Side-chain replacements in a minibinder against a DUF167 protein

Our target was a DUF167 domain-containing protein from Pirellulaceae.

Target sequence: MIEVAVHAKPGASKNVVGGTHDGRLQVRVTAPADKGKANAAIRKVLGKALSIPPSSIELISGATSRQKRFAIDADAQTADRIQNELQRLMTSG

Starting minibinder sequence: SYLMKAVDKVLDELSEEIEKKGKVEPEEYESKFKKILEIVERNKPEARREVEKALSEYGEELQRAKDVEELGDILMQLADRIEKILEQ

Predicted starting complex, target first:
Amino acid sequence: MIEVAVHAKPGASKNVVGGTHDGRLQVRVTAPADKGKANAAIRKVLGKALSIPPSSIELISGATSRQKRFAIDADAQTADRIQNELQRLMTSG
Amino acid sequence: SYLMKAVDKVLDELSEEIEKKGKVEPEEYESKFKKILEIVERNKPEARREVEKALSEYGEELQRAKDVEELGDILMQLADRIEKILEQ
């Protein structure tokens, strides 16, 4: 299991995963903060960026905040790949 | 920005209470709103009036919210609105 801290920006002009904001992976989504759309969109774009299904990504804290934490369920080999990709994404901004 | 980081910290205190309790009382968010206005007044006084108006509007929305999902949507919208005001 991997935990990732995210700074979410709903209502952005583009979907983007990358860079850091206050030590958190920055995730921008076009979906608004409305009717749960933002949280679902964040799981979807994060899953795409990490090449994993959104169903393996669970919000574990920050449901009401732009500062969120997610848990990713993965086996040992997939977990190593995901950790490397997260490091790359956090420095790409 | 450092200013928006300080505002986010106050909003996150409110978020933590809401997630823990499943609700929020007016006294609680009004106290946090006063803190936000003090931070804005001290650091970017030209933005105070517009931030105060946003806080008033979203405070009314918080009173009408039916559940934690709606409270969360309102708080994220408020954070975004304040950030846009402060970046002008």
């Amino acid at each position: 299991m991997i935990e990732v801290a995210v700074h979410a920006k709903p209502g952005a002009s583009k979907n983007v995963v990358g860079g850091t904001h206050d030590g958190r992976l920055q995730v921008r989504v076009t979906a608004p903060a409305d009717k749960g759309k933002a949280n679902a969109a964040i799981r979807k774009v994060l899953g795409k960026a990490l090449s994993i299904p959104p169903s393996s990504i669970e919000l574990i804290s920050g449901a009401t905040s732009r500062q969120k934490r997610f848990a990713i369920d993965a086996d040992a080999q997939t977990a190593d790949r995901i950790q490397n990709e997260l490091q790359r994404l956090m420095t790409s901004g | 920005s450092y200013l928006m980081k300080a505002v986010d910290k106050v909003l996150d205190e409110l978020s933590e209470e809401i997630e823990k309790k499943g609700k929020v009382e007016p006294e609680e968010y009004e106290s946090k709103f006063k803190k936000i206005l003090e931070i804005v007044e001290r650091n970017k006084p030209e933005a105070r009036r517009e931030v105060e108006k946003a806080l008033s509007e979203y405070g009314e929305e918080l009173q009408r919210a039916k559940d934690v999902e709606e409270l969360g949507d309102i708080l994220m919208q408020l954070a975004d609105r304040i950030e846009k005001i402060l970046e002008q």

All the structures and binding changes described here were predicted by computer, and none was measured at the bench.

The first candidate changed the binder's Gln77 to Glu, in helix 4, and predicted affinity fell. Glutamine had hydrogen-bonded to the backbone of the target's Ala33, whereas glutamate only grazed that residue. The two are nearly the same shape, so this loop may have been a poor home for a negative charge.

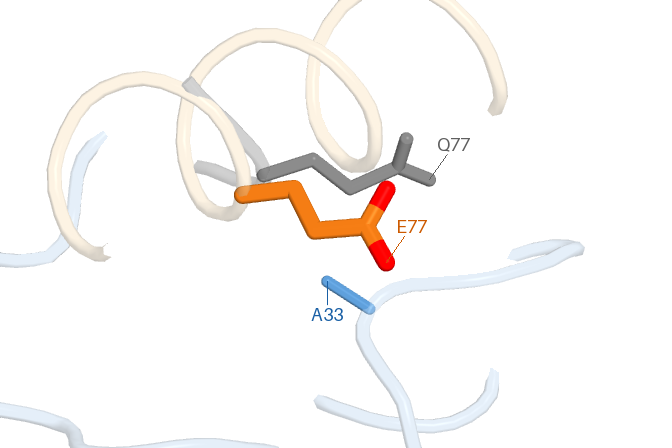
Gln77 to Glu beside the target's Ala33, with the old side chain gray, the new one orange and the target blue. Each close-up shows one of several predicted models, with close polar atoms joined by dashes; the description keeps to bonds found in a majority of the models.

Changing Gln77 to Asp instead also gave a poorer predicted binder. The shorter acid likewise gave up the bond to the target's Ala33 and offered little in exchange. The starting design remained the parent.

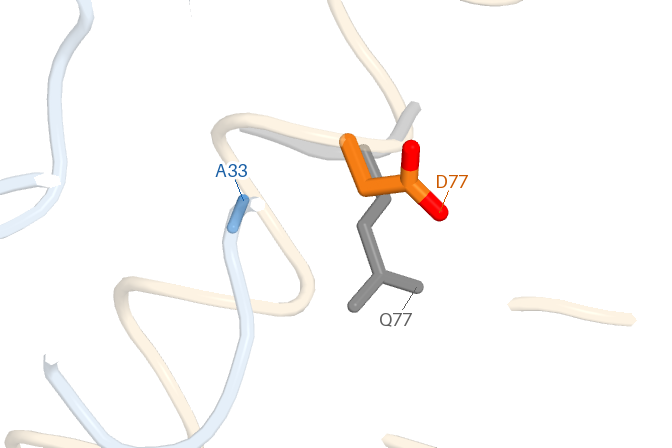
Gln77 to Asp, with the target's Ala33.

Next came Arg48 to Tyr, in the binder's helix 3, which left predicted affinity about where it was. Neither side chain had a lasting contact with the target, and the replacement was not kept.

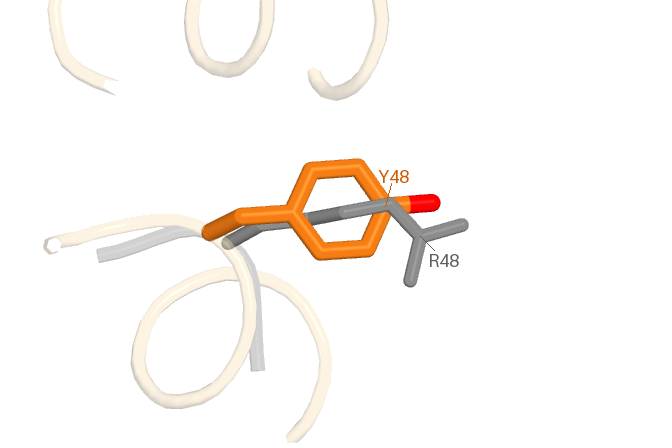
Arg48 to Tyr, with no target residue close enough to draw.

Pairing Glu19 to Asp with Met76 to Ser brought a large predicted loss. From helix 1, Glu19 had lain along the target's Gly62, Ala63 and Thr64, hydrogen-bonding to the loop's backbone; aspartate reached only Thr64. In helix 4, Met76 had rested against the target's Ala33, Ser65 and Arg66, a surface that serine hardly reached. Either shortening could have been costly, and this candidate could not separate them.

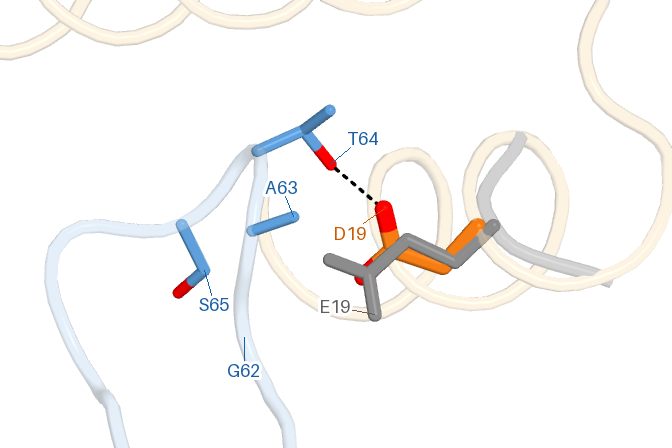
Glu19 to Asp, along the target's Gly62, Ala63, Thr64 and Ser65.

Replacing the binder's Gln77 with Phe was predicted to strengthen binding. The hydrogen bond to the target's Ala33 disappeared again, but the ring settled against the target's Pro10, Gly11 and Ala31. Nearby, the binder's Asp73 gained a bond to the backbone of target Gly36, and its Glu70 met target Lys35. So the original bond was dispensable, and this patch seemed to prefer a nonpolar partner to an acid. This candidate became the parent.

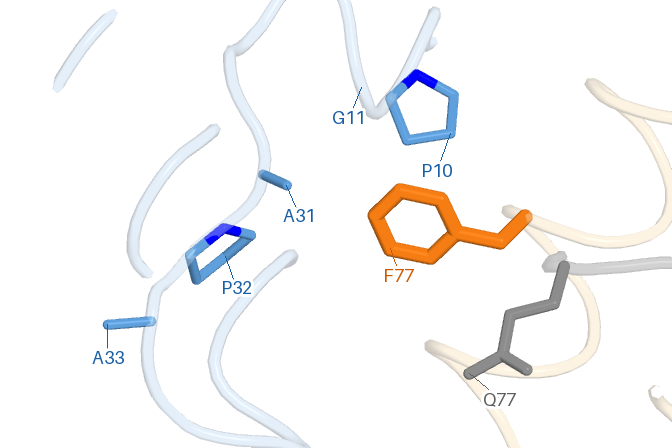
Gln77 to Phe, among the target's Pro10, Gly11, Ala31, Pro32 and Ala33.

On that parent, Ile74 to Ala in helix 4 produced a predicted gain. Neither residue engaged the target consistently, so the contacts did not explain why the smaller side chain helped. Ala74 was carried forward with Phe77.

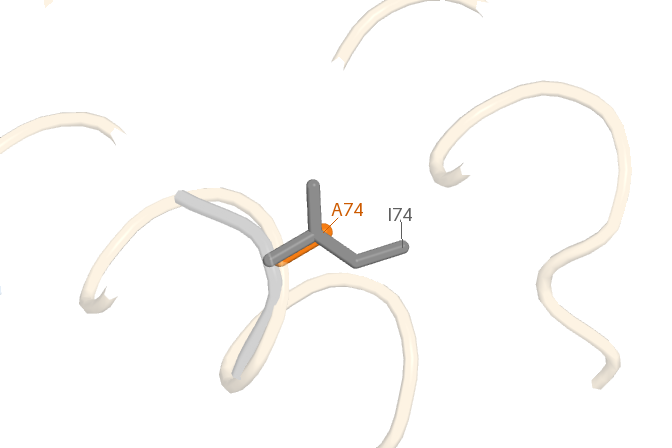
Ile74 to Ala, with no target residue near enough to show.

With Glu70 to Asp, also in helix 4, predicted affinity fell. Glutamate had leaned against the target's Lys35, while aspartate only skimmed Lys35 and Gly36. The charge was unchanged, which suggested that reach mattered here.

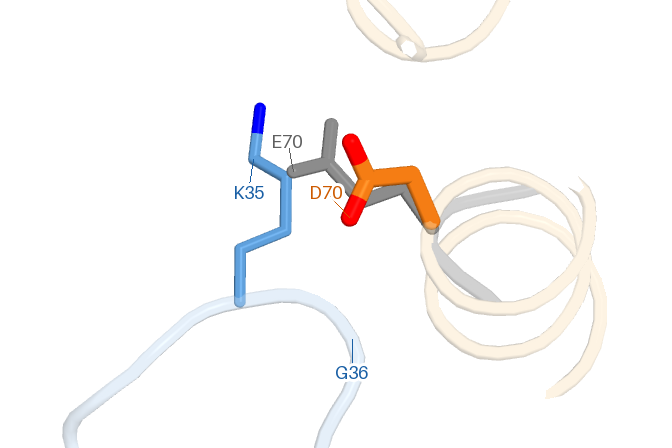
Glu70 to Asp, near the target's Lys35 and Gly36.

The next candidate combined Val68 to Asp and Met76 to Tyr in helix 4, and was a far poorer predicted binder. Position 68 lost its faint contact with the target's Thr64. Tyrosine kept methionine's contacts with target Arg66 and Lys68, left Ser65, and added Ala8, Pro10, Ala38 and Ile42. Touching more of the target was evidently no guarantee. The bulky ring may have shifted the fit, but the new aspartate could equally have been responsible.

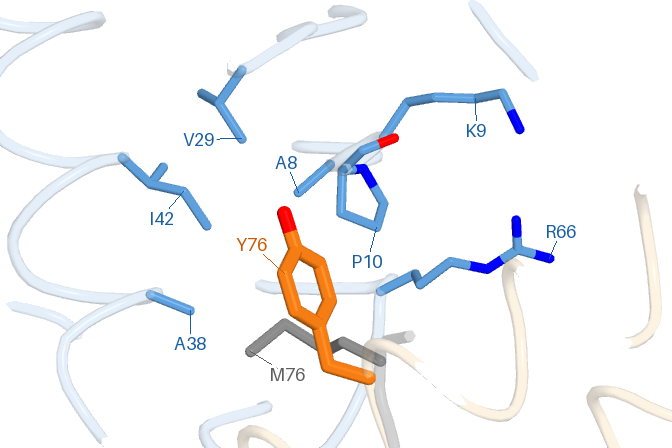
Met76 to Tyr, with target residues including Ala8, Pro10, Ala38, Ile42 and Arg66.

Together, Ile18 to Leu in helix 1 and Asp73 to Glu in helix 4 were predicted to weaken binding sharply. Leucine sat more fully against the target's Thr64 than isoleucine had. Glutamate, like aspartate, hydrogen-bonded to the backbone of target Gly36, Lys37 and Ala38. Although the binder's Glu19 no longer lay against target Gly62, the contacts gave no clear account of so large a drop.

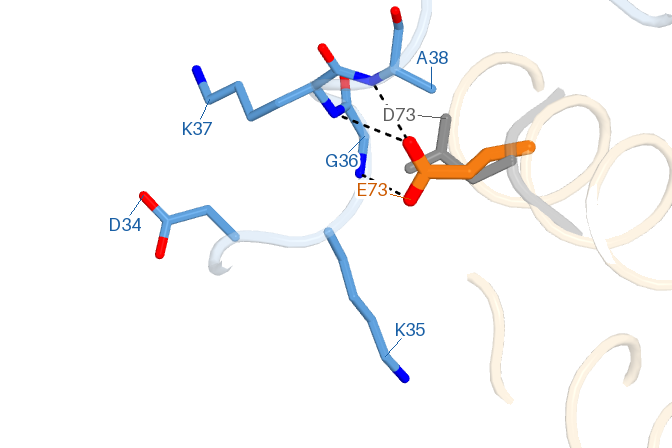
Asp73 to Glu, beside the target's stretch from Asp34 to Ala38.

Predicted affinity fell steeply when Glu69 to Trp was combined with Glu83 to Tyr, both in helix 4. Glu69 had touched the target's Gly36 and hydrogen-bonded to its Asn39, while Glu83 had formed salt bridges with its Lys9 and Arg66. The new residues could not be placed reliably, leaving their contacts unknown. Losing the acids' polar pairings was a plausible cause, though neither replacement was tested alone.

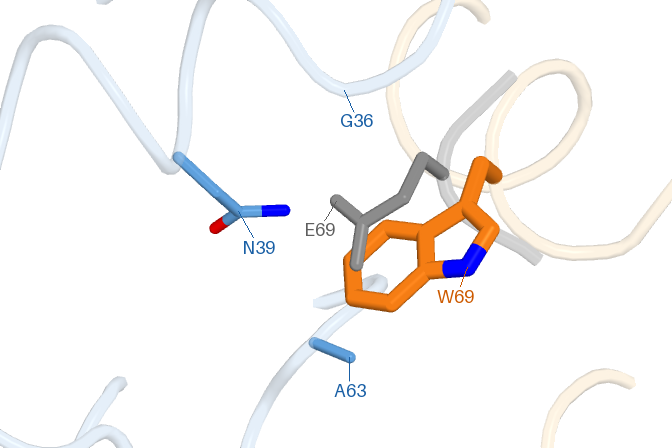
Glu69 to Trp, with the target's Gly36, Asn39 and Ala63.

Ser31 to Glu, in the binder's helix 2, made essentially no difference to predicted binding. The position had no regular partner on the target before or after, and the parent stayed as it was.

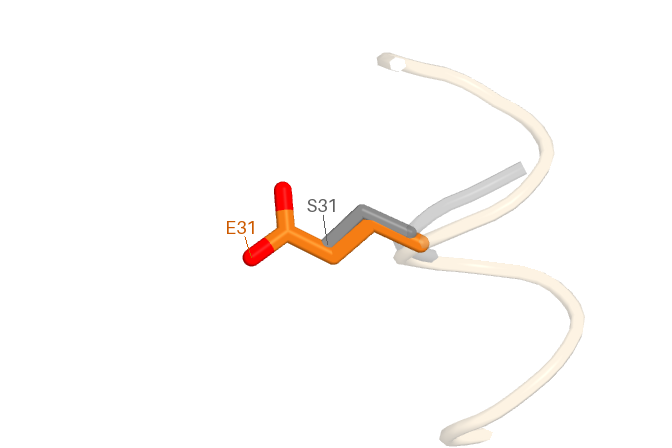
Ser31 to Glu, with no target residue within drawing range.

In helix 1, Ala6 to Leu gave neither a predicted gain nor a loss. The larger side chain found no more stable contact with the target than alanine had, and it was set aside.

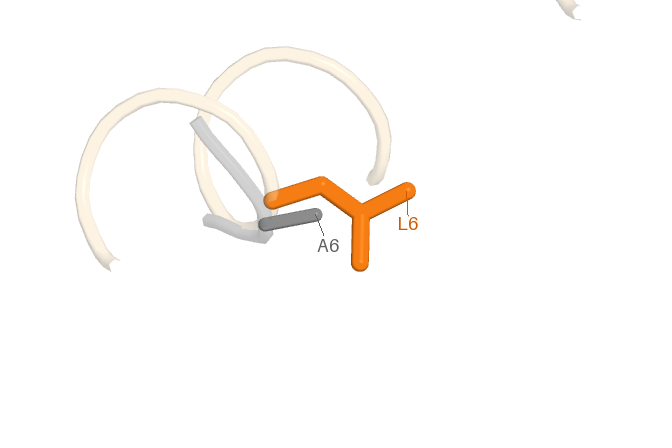
Ala6 to Leu, with no target residue close enough to appear.

Changing Asp80 to Leu in helix 4 was predicted to diminish binding greatly. Aspartate had formed a salt bridge with the target's Lys9 and touched its Pro10. Leucine lay against both, and against target Arg66, but could pair with neither positive charge. The binder's Met76 and Phe77 gained packing too, yet extra nonpolar contact apparently could not make up for removing an acid from this basic patch.

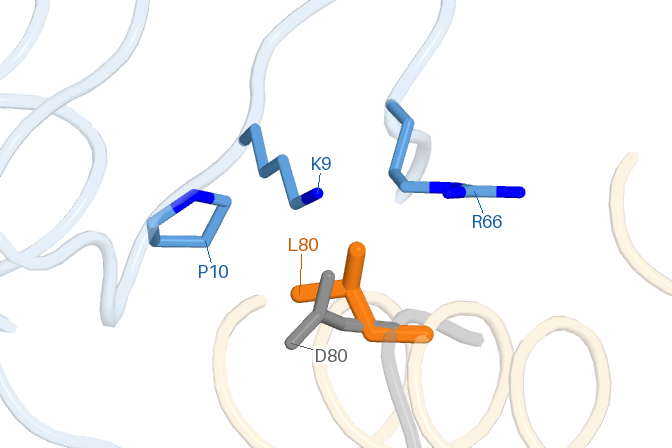
Asp80 to Leu, facing the target's Lys9, Pro10 and Arg66.

Then came Asp8 to Glu with Lys9 to Asp, both in the binder's helix 1, and predicted affinity rose. Position 8 kept its salt bridge to the target's Arg66, while position 9 had no persistent target contact in either form. The longer acid may have reached the arginine more comfortably, or a more negative helix may have suited the basic surface opposite. Neither could be credited alone, and both passed into the new parent.

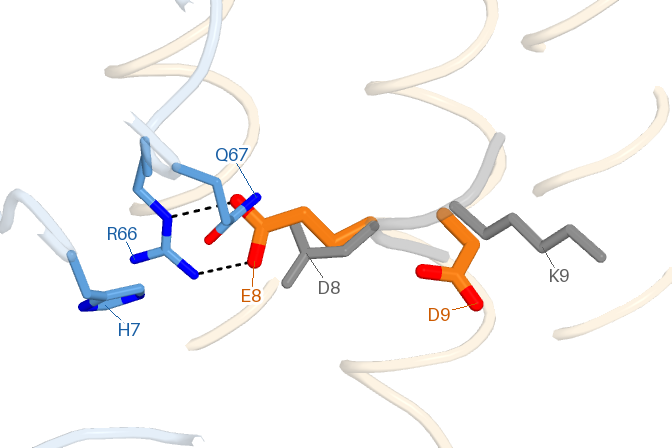
The binder's Asp8 to Glu and Lys9 to Asp, with the target's His7, Arg66 and Gln67.

Gly72 to Ala, in helix 4, caused a large predicted loss. Glycine had only brushed the target's Ala63 and Thr64, whereas alanine pressed against Thr64. Meanwhile, the binder's Glu19 lost its hold on target Gly62, and its Glu61 lost a salt bridge to target Lys35. A single added methyl group may have been enough to nudge the two surfaces out of register.

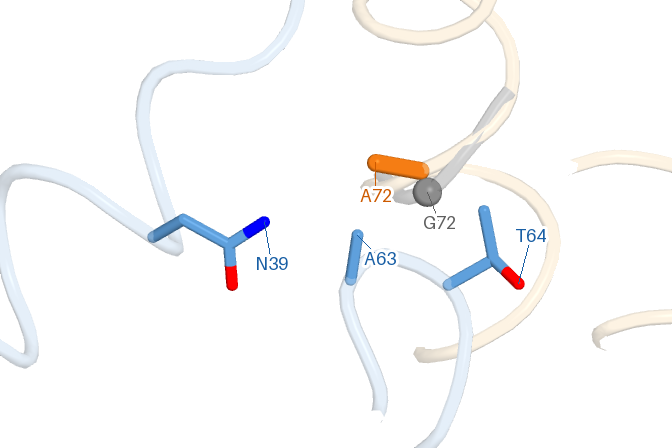
Gly72 to Ala, near the target's Asn39, Ala63 and Thr64.

A candidate carrying Ser15 to Ala in helix 1 and Leu75 to Gln in helix 4 was a much poorer predicted binder. Serine had hydrogen-bonded to both the side chain and backbone of the target's Thr64, bonds that vanished with its hydroxyl. Position 75 went from a glancing contact to bonding with Thr64 through its own backbone, while the binder's Glu19 lost part of its grip on that loop. The loop may have settled less favorably, though either replacement could have driven that.

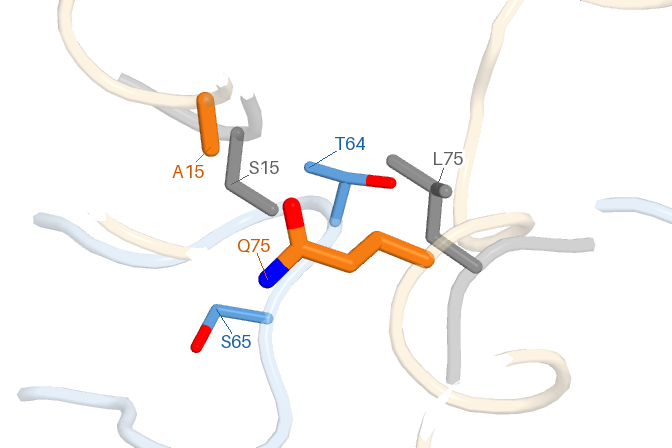
Ser15 to Ala and Leu75 to Gln, with the target's Thr64 and Ser65.

Predicted affinity held roughly level with Leu71 to Ile in helix 4. These similarly sized nonpolar residues both made only marginal contact with the target's Thr64, and the parent kept its leucine.

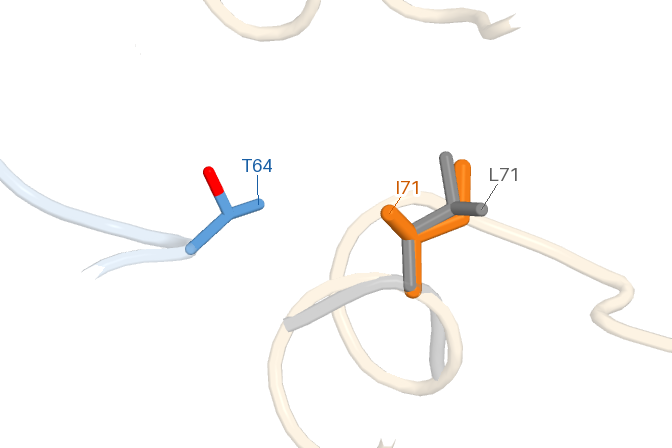
Leu71 to Ile, near the target's Thr64.

The binder replacement Glu70 to Met was predicted to weaken binding. Firm contact with the target's Lys35 gave way to light touches on Asp34, Lys35 and Gly36, and the salt bridge from binder Glu61 to that lysine disappeared. Taken with the earlier aspartate, this suggested that the position benefited from length and negative charge together.

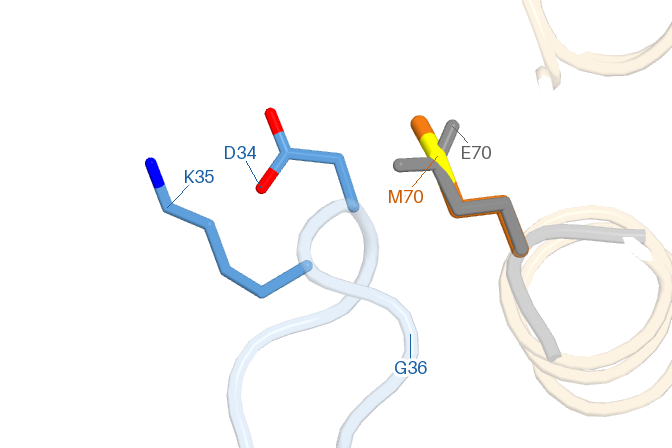
Glu70 to Met, beside the target's Asp34, Lys35 and Gly36.

The best design therefore carried Gln77 to Phe, Ile74 to Ala, Asp8 to Glu and Lys9 to Asp. It was a far better predicted binder than the starting design, and its interface was modelled with confidence.

Final minibinder sequence: SYLMKAVEDVLDELSEEIEKKGKVEPEEYESKFKKILEIVERNKPEARREVEKALSEYGEELQRAKDVEELGDALMFLADRIEKILEQ

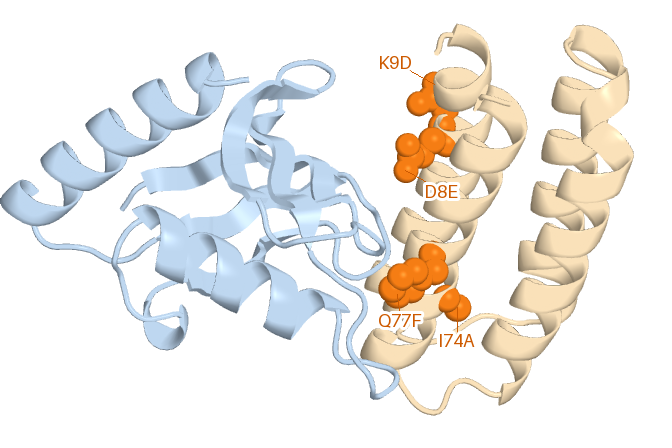
The final complex, with the target pale blue, the binder pale orange and the side chains that differ from the start as orange spheres.

So what did this target want from a binder? The predictions favored an acidic face, built mainly from helices 1 and 4. The binder's Glu8, Asp80 and Glu83 paired with target Arg66, and the latter two also with target Lys9, while its Glu61 and Glu70 met target Lys35. Polar side chains supplied hydrogen bonds as well: binder Asp12, Ser15 and Glu19 along the target's Gly62 to Gln67, and binder Glu69 and Asp73 along its Gly36 to Asn39.

Within that polar face, the predictions favored a nonpolar ring at binder position 77, against the target's Pro10 and Ala31, with methionine retained next door at 76. They also favored glycine at 72 and, for reasons the contacts did not reveal, alanine at 74.

The clearest binder changes to avoid were an acid at 77, leucine at 80, alanine at 72, and a shorter or uncharged substitute for Glu70. Replacements at 15, 19, 69, 73, 76 and 83 accompanied large predicted losses, but only in paired changes, so the case for keeping each of those residues was less certain.